# Tuning a minibinder against a DUF2487 protein

The starting design was a 70-residue helical minibinder set against a largely helical patch of a DUF2487 domain-containing protein from Salisediminibacterium halotolerans.

Target: MRWNAESLNYYAEAKEYVDTALIPLVPFNFQEKTQSAAEQGEYVQLLSEGIENQFAGRIMLTPPYTYLQTDSLKSQCEALKQWDDHLLEAGFAHRFYITGDPAWRSLSPAEEAEVIWMPPISLSSMEMKQVKSVISQQIDQIVPLITGRW

Starting design: MDRFIEILRKLFGGRRSAQDDGEDYDEERFKRALRSFISFLERAAERDPADRDKYRRMIEEARRELAERQ

The two are predicted to dock like this:
Amino acid sequence: MRWNAESLNYYAEAKEYVDTALIPLVPFNFQEKTQSAAEQGEYVQLLSEGIENQFAGRIMLTPPYTYLQTDSLKSQCEALKQWDDHLLEAGFAHRFYITGDPAWRSLSPAEEAEVIWMPPISLSSMEMKQVKSVISQQIDQIVPLITGRW
Amino acid sequence: MDRFIEILRKLFGGRRSAQDDGEDYDEERFKRALRSFISFLERAAERDPADRDKYRRMIEEARRELAERQ
Repeated sequence: MRWNAESLNYYAEAKEYVDTALIPLVPFNFQEKTQSAAEQGEYVQLLSEGIENQFAGRIMLTPPYTYLQTDSLKSQCEALKQWDDHLLEAGFAHRFYITGDPAWRSLSPAEEAEVIWMPPISLSSMEMKQVKSVISQQIDQIVPLITGRW
Repeated sequence: MDRFIEILRKLFGGRRSAQDDGEDYDEERFKRALRSFISFLERAAERDPADRDKYRRMIEEARRELAERQ
């Protein structure tokens, strides 16, 4: 299920079954490594869309969570915790955060939330068929981490 | 019970006359949604045997829908 008005017309009736939230973590950074931050954001959004496509009957793909990458890690994690609390309160018993930012490898907004770090791959030099193949391969690595929590 | 399959049909279901990735995309999403729903119900039946007959009927309906599209 996706965050759009049409899908959300059915959410109240679907919420018993759509018990998993998938949140893309998108870095925002104009201080340094701006190009890398943009590439990470594009990468995790493509991954997250592909994952939701496999689990459309159970996963809610949220809007991207955009964070200021230049903040302290403590501040970034504390801000994400409010988002995670909102999702937990809404009934998403399973929450997965997708990131290409290595700073998140050792962080989580809550003990029961899962942060999945995928080493970013530069897609800008690839043809579209190659992009689709690479994304599919990365999704295959993530899928067991999600289904293992179900 | 049957309401979630109808919701999936409204979101992704039905044959479309589109001749591009849009048609295959929606049909494939509907099939995937049915598979995810079956998997959820199978787990629910294992965890709540008291409602196993309810979950079996829902699984049978979802599998029938999936088979009609393959």

The binder's first helix laid Phe4, Ile7 and Leu11 along the target stretch from Ser7 to Val18. Its second helix crossed target residues Glu52 to Arg58 and reached Trp150, and all three helices met the target's Tyr17. Every structure and binding effect here is a computed estimate, plausible but never measured.

## 1. L11I

Binder Leu11, in the first helix, rested against target Ser7 and Tyr10. With isoleucine there, the mutant was predicted to bind worse than the start. It could not be placed reliably, so any reason is a guess, but branching nearer the backbone may fit this spot poorly.

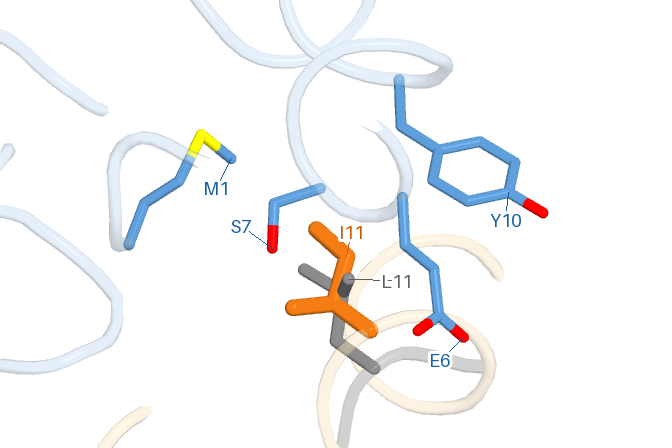
L11I near target Glu6, Ser7 and Tyr10, with the old side chain gray, the new one orange and target residues blue. Each close-up shows one of several predicted models, with close polar atoms joined by dashes; the text counts only contacts that most of the models share.

## 2. R3K and R29Y

Binder Arg3 formed a salt bridge with target Glu13. Arg29, in the second helix, paired with target Glu52 and hydrogen-bonded to Asn53, close to the target's positive Arg2. Changing both gave worse predicted binding and no dependable pose. Tyrosine cannot form a salt bridge, a possible cost, though the lysine may also have contributed.

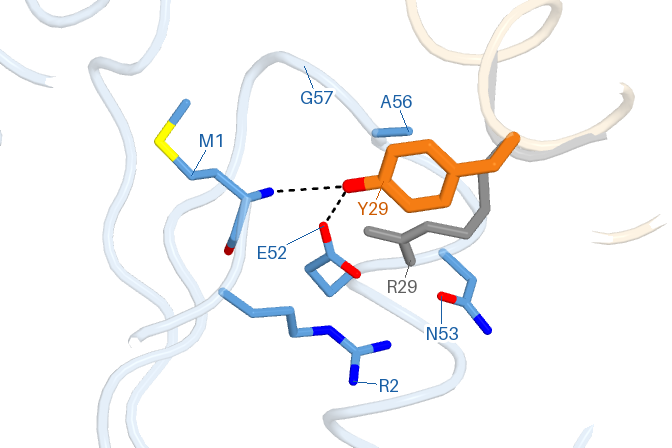
R29Y with target Arg2, Glu52, Asn53 and Ala56.

## 3. R3N and L8T

In the first helix, Arg3 paired with target Glu13, while Leu8 only grazed target Gly57. This mutant was predicted to bind far worse than the start, and its placement was uncertain. Losing the charge could have mattered, as could introducing two residues that favor helices less.

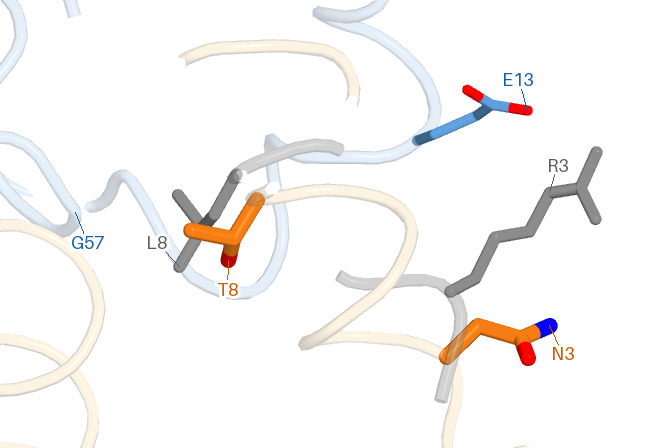
R3N and L8T with target Glu13 and Gly57.

## 4. M58F

Met58 reached from the binder's third helix to target Tyr17. Phenylalanine was predicted to bind worse, leaving the start as the running best. No trustworthy pose emerged; perhaps a rigid ring could not fit where flexible methionine had.

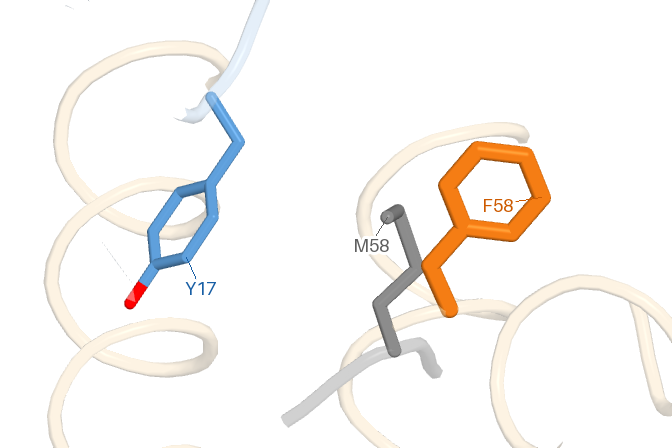
M58F beside target Tyr17.

## 5. S36T and A44K

In the second helix, Ser36 hydrogen-bonded to the backbone of target Gln54 and touched Phe55 and Gly57, while binder Ala44 had no lasting contact. The pair was predicted to bind better and became the running best.

Thr36 kept the hydrogen bond and lay against target Phe55 and Arg58; Lys44 found no steady partner. Binder Arg32 and Arg47 gained hydrogen bonds to the backbones of target Asn53 and Trp150, respectively, although binder Arg43 stopped packing against Trp150. Threonine's extra methyl group may have seated the helix better, but neither change was tested alone.

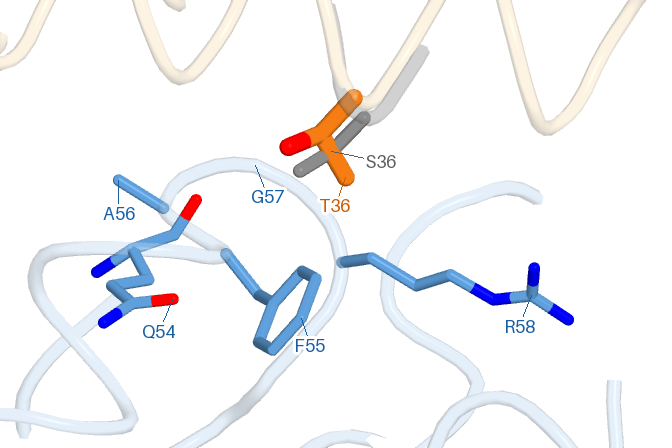
S36T with target Gln54 through Arg58.

## 6. F4I and K10P

Binder Phe4 nestled among target Ala14, Tyr17, Val18 and Gly57, and binder Lys10 leaned on target Tyr10. Predicted binding was worse than for the running best. The pose shifted: Ile4 touched only Tyr17, and binder Arg3 lost its salt bridge. Pro10 still met Tyr10 and made a backbone hydrogen bond to target Ser7. A smaller side chain at position 4, a helix strained by proline, or both could explain the loss.

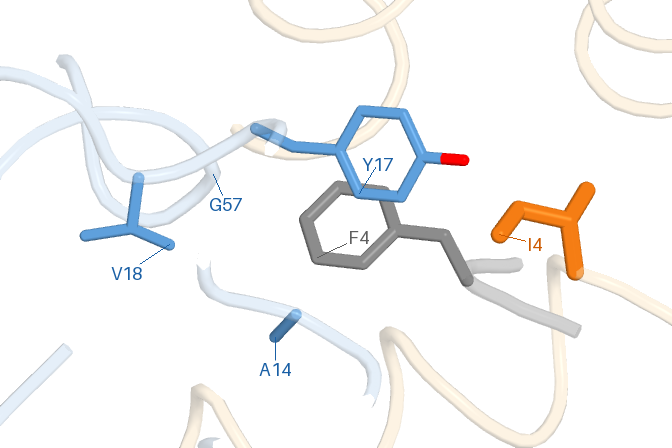
F4I with target Ala14, Tyr17, Val18 and Gly57.

## 7. F37M

Phe37, in the second helix, pressed against target Tyr17. This single change was predicted to make binding far worse. Met37 still touched Tyr17 and added target Gly57, but binder Phe4 lost target Ala14 and Val18, even as new contacts appeared elsewhere. The ring may brace the surrounding interface in a way that a flexible chain cannot.

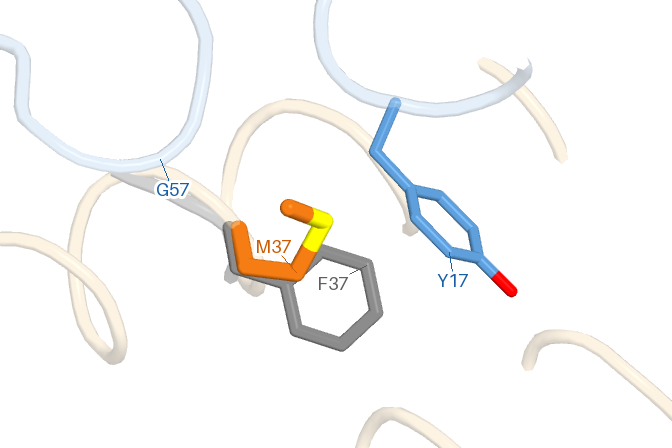
F37M with target Tyr17 and Gly57.

## 8. L11Y and Y25R

In the running best, Leu11 touched target Glu6, Ser7 and Tyr10, while Tyr25 of the second helix had no steady contact. The mutant was predicted to bind worse. Tyr11 hydrogen-bonded to Ser7 and traded Glu6 for target Met1, Arg25 stayed unengaged, and binder Phe4 lost target Val18 and Gly57. The bulkier ring may have nudged the first helix, though an effect of Arg25 cannot be excluded.

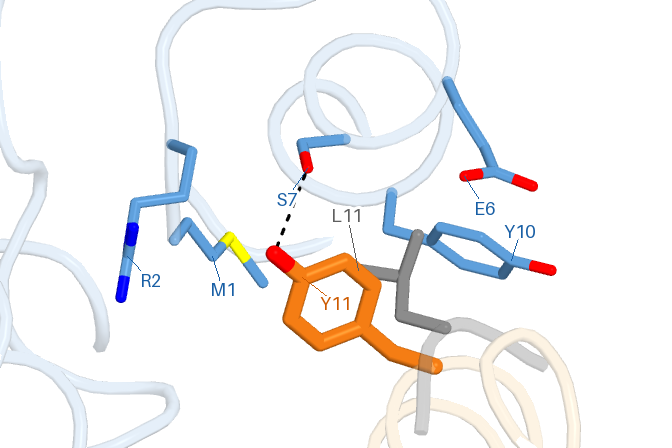
L11Y with target Met1, Glu6, Ser7 and Tyr10.

## 9. F40Y and R47K

Along the second helix, Phe40 lay against target Tyr17 and Arg58, and Arg47 hydrogen-bonded to the backbone of target Trp150. Together these changes were predicted to worsen binding. Tyr40 kept the same partners, but Lys47 lost its hold, and binder Met58 left Tyr17. Lysine's shorter reach is a plausible cause, as is crowding by the added hydroxyl.

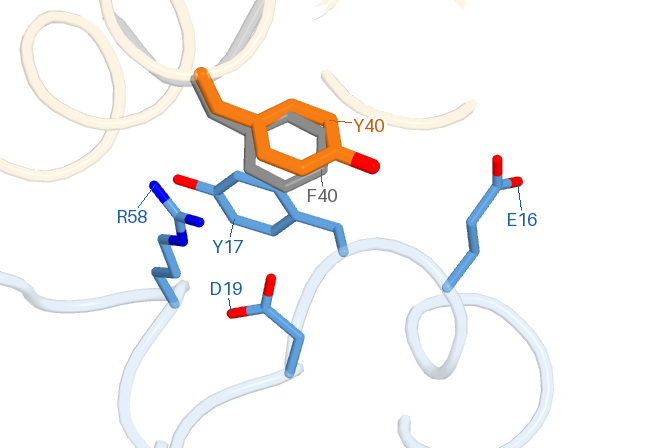
F40Y with target Glu16, Tyr17, Asp19 and Arg58.

## 10. F4K and K10N

Binder Phe4 covered the largely nonpolar patch around target Ala14 and Tyr17, and binder Lys10 touched target Tyr10. The prediction was for far worse binding, with no reliable pose. Burying a charge in that patch would probably be costly, although Asn10 may share the blame.

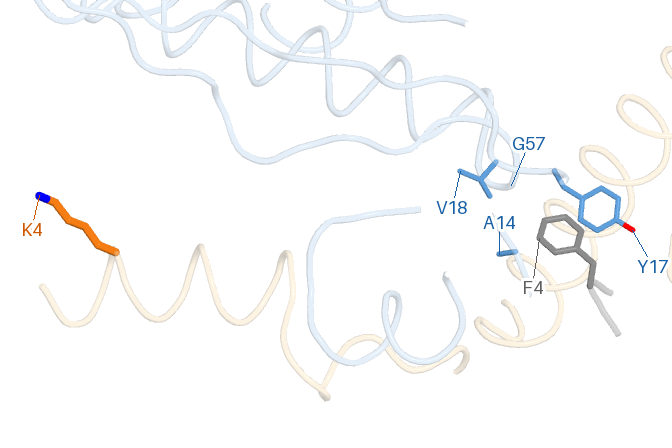
F4K laid onto the earlier design's pose, with target Ala14, Tyr17, Val18 and Gly57.

## 11. R29K

Binder Arg29 paired with target Glu52 and hydrogen-bonded to Asn53, near the like charge of target Arg2. The lysine mutant was predicted to bind better, so R29K joined S36T and A44K in the running best.

Lys29 kept all those relationships and also touched target Ala56. Its slimmer tip may fit more easily while preserving the positive charge that the earlier tyrosine lacked.

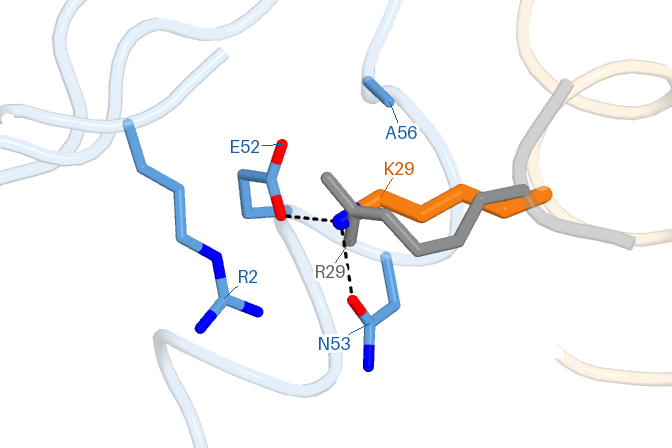
R29K with target Arg2, Glu52, Asn53 and Ala56.

## 12. L8I

Leu8, in the first helix, merely brushed target Gly57. Isoleucine was predicted to bind worse and made no steady target contact. So small a difference in contacts does not explain the result; the binder's own packing may have suffered.

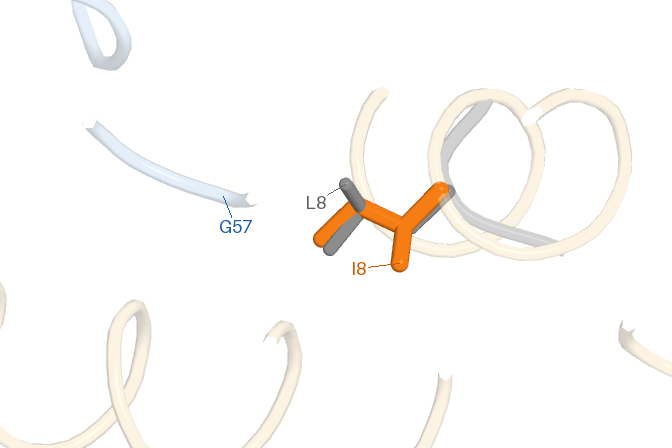
L8I near target Gly57.

## 13. I7T and A33V

Binder Ile7 sat against target Tyr10 and Glu13, and binder Ala33 against target Ala56. Binding was predicted to be far worse, and the mutant had no convincing placement. Threonine may have weakened a nonpolar contact, or valine may have been too large for the close approach to Ala56.

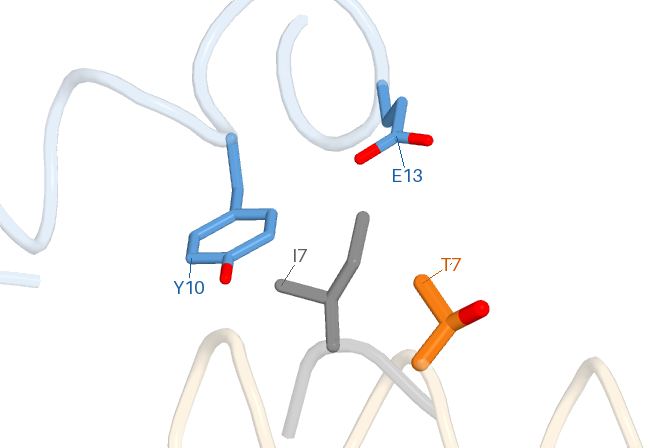
I7T with target Tyr10 and Glu13.

## 14. R32N and F40Q

Binder Arg32 touched target Gln54 and hydrogen-bonded to the Asn53 backbone, while binder Phe40 met target Tyr17 and Arg58. This mutant was predicted to bind better, and both changes were carried forward.

Asn32 preserved arginine's contacts. Gln40 kept phenylalanine's partners and added a hydrogen bond to the Tyr17 backbone. Binder Lys44 now reached Tyr17 too, although binder Phe4 lost target Val18. Glutamine may suit a site offering both a packing surface and an exposed backbone group, but its share of the gain was not isolated.

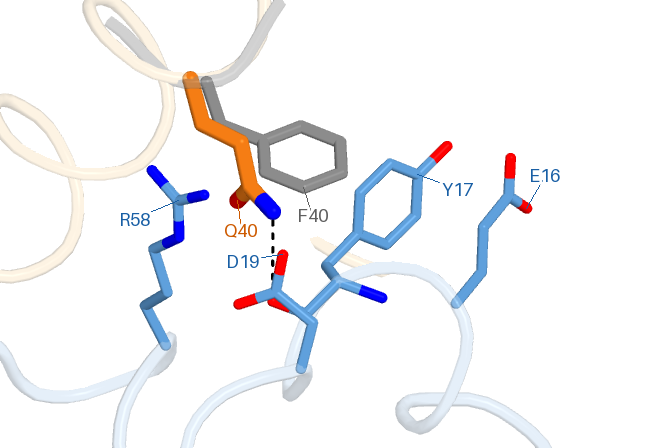
F40Q with target Glu16, Tyr17, Asp19 and Arg58.

## 15. D2L and D21E

Neither of these binder loop aspartates had a lasting target contact. Predicted binding stayed about the same, so the running best stood. Leu2 reached target Tyr10 and Glu21 remained free, while binder Arg3 lost its salt bridge to target Glu13. Gain and loss may have cancelled.

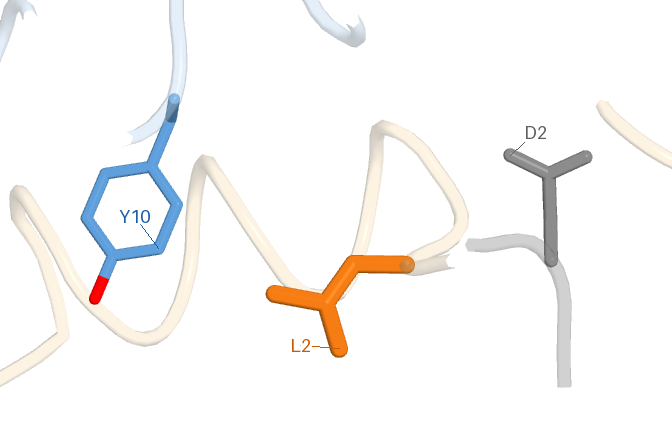
D2L near target Tyr10, with the old binder laid onto the new pose.

## 16. D2L

Here the unengaged binder Asp2 was changed alone. The mutant was predicted to bind about as well as the running best and was not kept. Leu2 again met target Tyr10 while binder Arg3 lost its salt bridge, suggesting that D21E had mattered little.

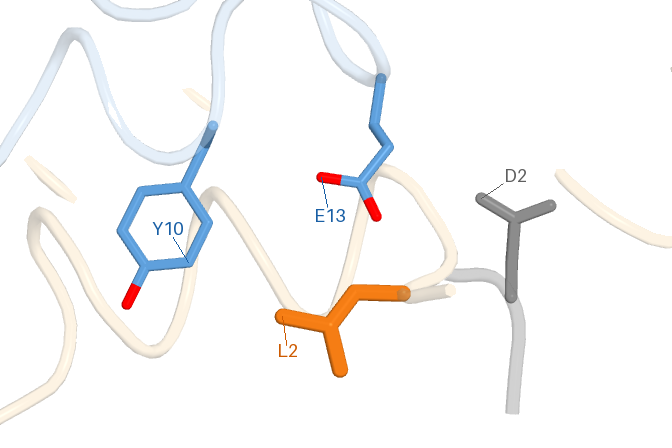
D2L near target Tyr10 and Glu13, with the old binder laid onto the new pose.

## 17. F12H and L41Y

Phe12 of the first helix rested on target Ala56, and Leu41 of the second skimmed target Tyr17. Far worse binding was predicted for the pair. His12 scarcely reached Ala56. Tyr41 hydrogen-bonded to target Glu16 and lay against Tyr17, but binder Gln40 and Lys44 stopped packing there. Lost nonpolar contact at position 12 or competition for Tyr17 could be responsible.

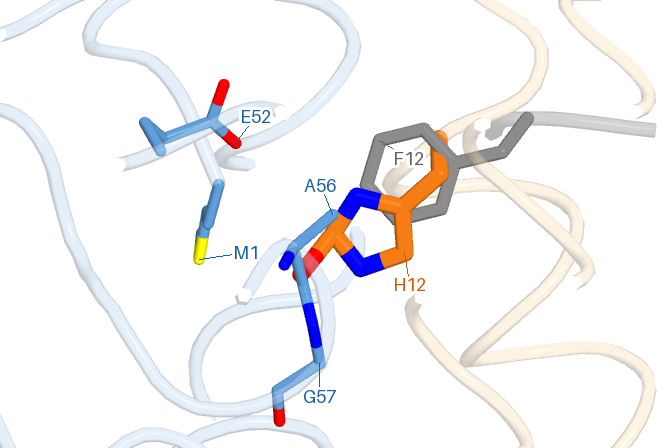
F12H with target Met1, Glu52, Ala56 and Gly57.

## 18. D2L and F4Y

Binder Asp2 had no steady partner, and Phe4 touched target Ala14, Tyr17 and Gly57. Predicted binding was essentially unchanged, and neither change was kept. Tyr4 held the same contacts and hydrogen-bonded to the Gly57 backbone, while Leu2 brought the same trade as before. The site apparently tolerated a hydroxyl when the ring remained.

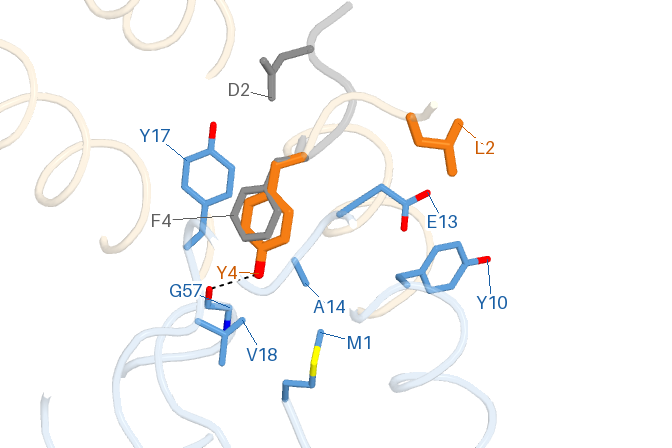
F4Y and D2L with target Tyr10, Glu13, Ala14, Tyr17 and Gly57.

## The final design and what the target wants

The overall best was mutant 14, carrying R29K, R32N, S36T, F40Q and A44K. It was predicted to bind far better than the start, with a confidently modelled interface.

Final design: MDRFIEILRKLFGGRRSAQDDGEDYDEEKFKNALRTFISQLERKAERDPADRDKYRRMIEEARRELAERQ

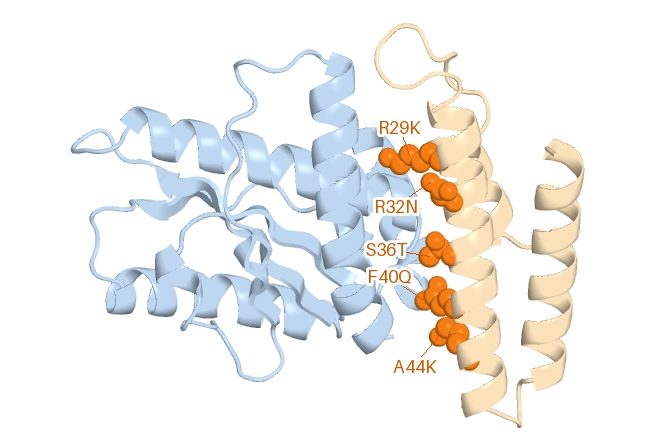
The final complex, with the target pale blue, the binder pale orange and side chains that differ from the start as orange spheres.

The predictions favored keeping the binder's nonpolar face: an aromatic ring at position 4, Ile7 and Leu11 against target Tyr10, Phe12 and a small Ala33 against target Ala56, and Phe37 and Met58 against target Tyr17. Single changes supported Leu11, Phe37 and Met58 directly, along with the peripheral Leu8; the other preferences rested on paired changes.

Along the second helix, they favored lysine at 29 facing target Glu52, and compact polar residues at 32 and 36 along target Asn53 to Arg58. Binder Gln40 and Lys44 met target Tyr17, while binder Arg43 and Arg47 reached the backbone of target Trp150. Here only Lys29 was tested alone.

The predictions argued against charge at position 4, proline within the first helix, and reshaping well-fitted nonpolar side chains, even from leucine to isoleucine. A new contact was no guarantee of better predicted binding, especially when existing ones were lost with it.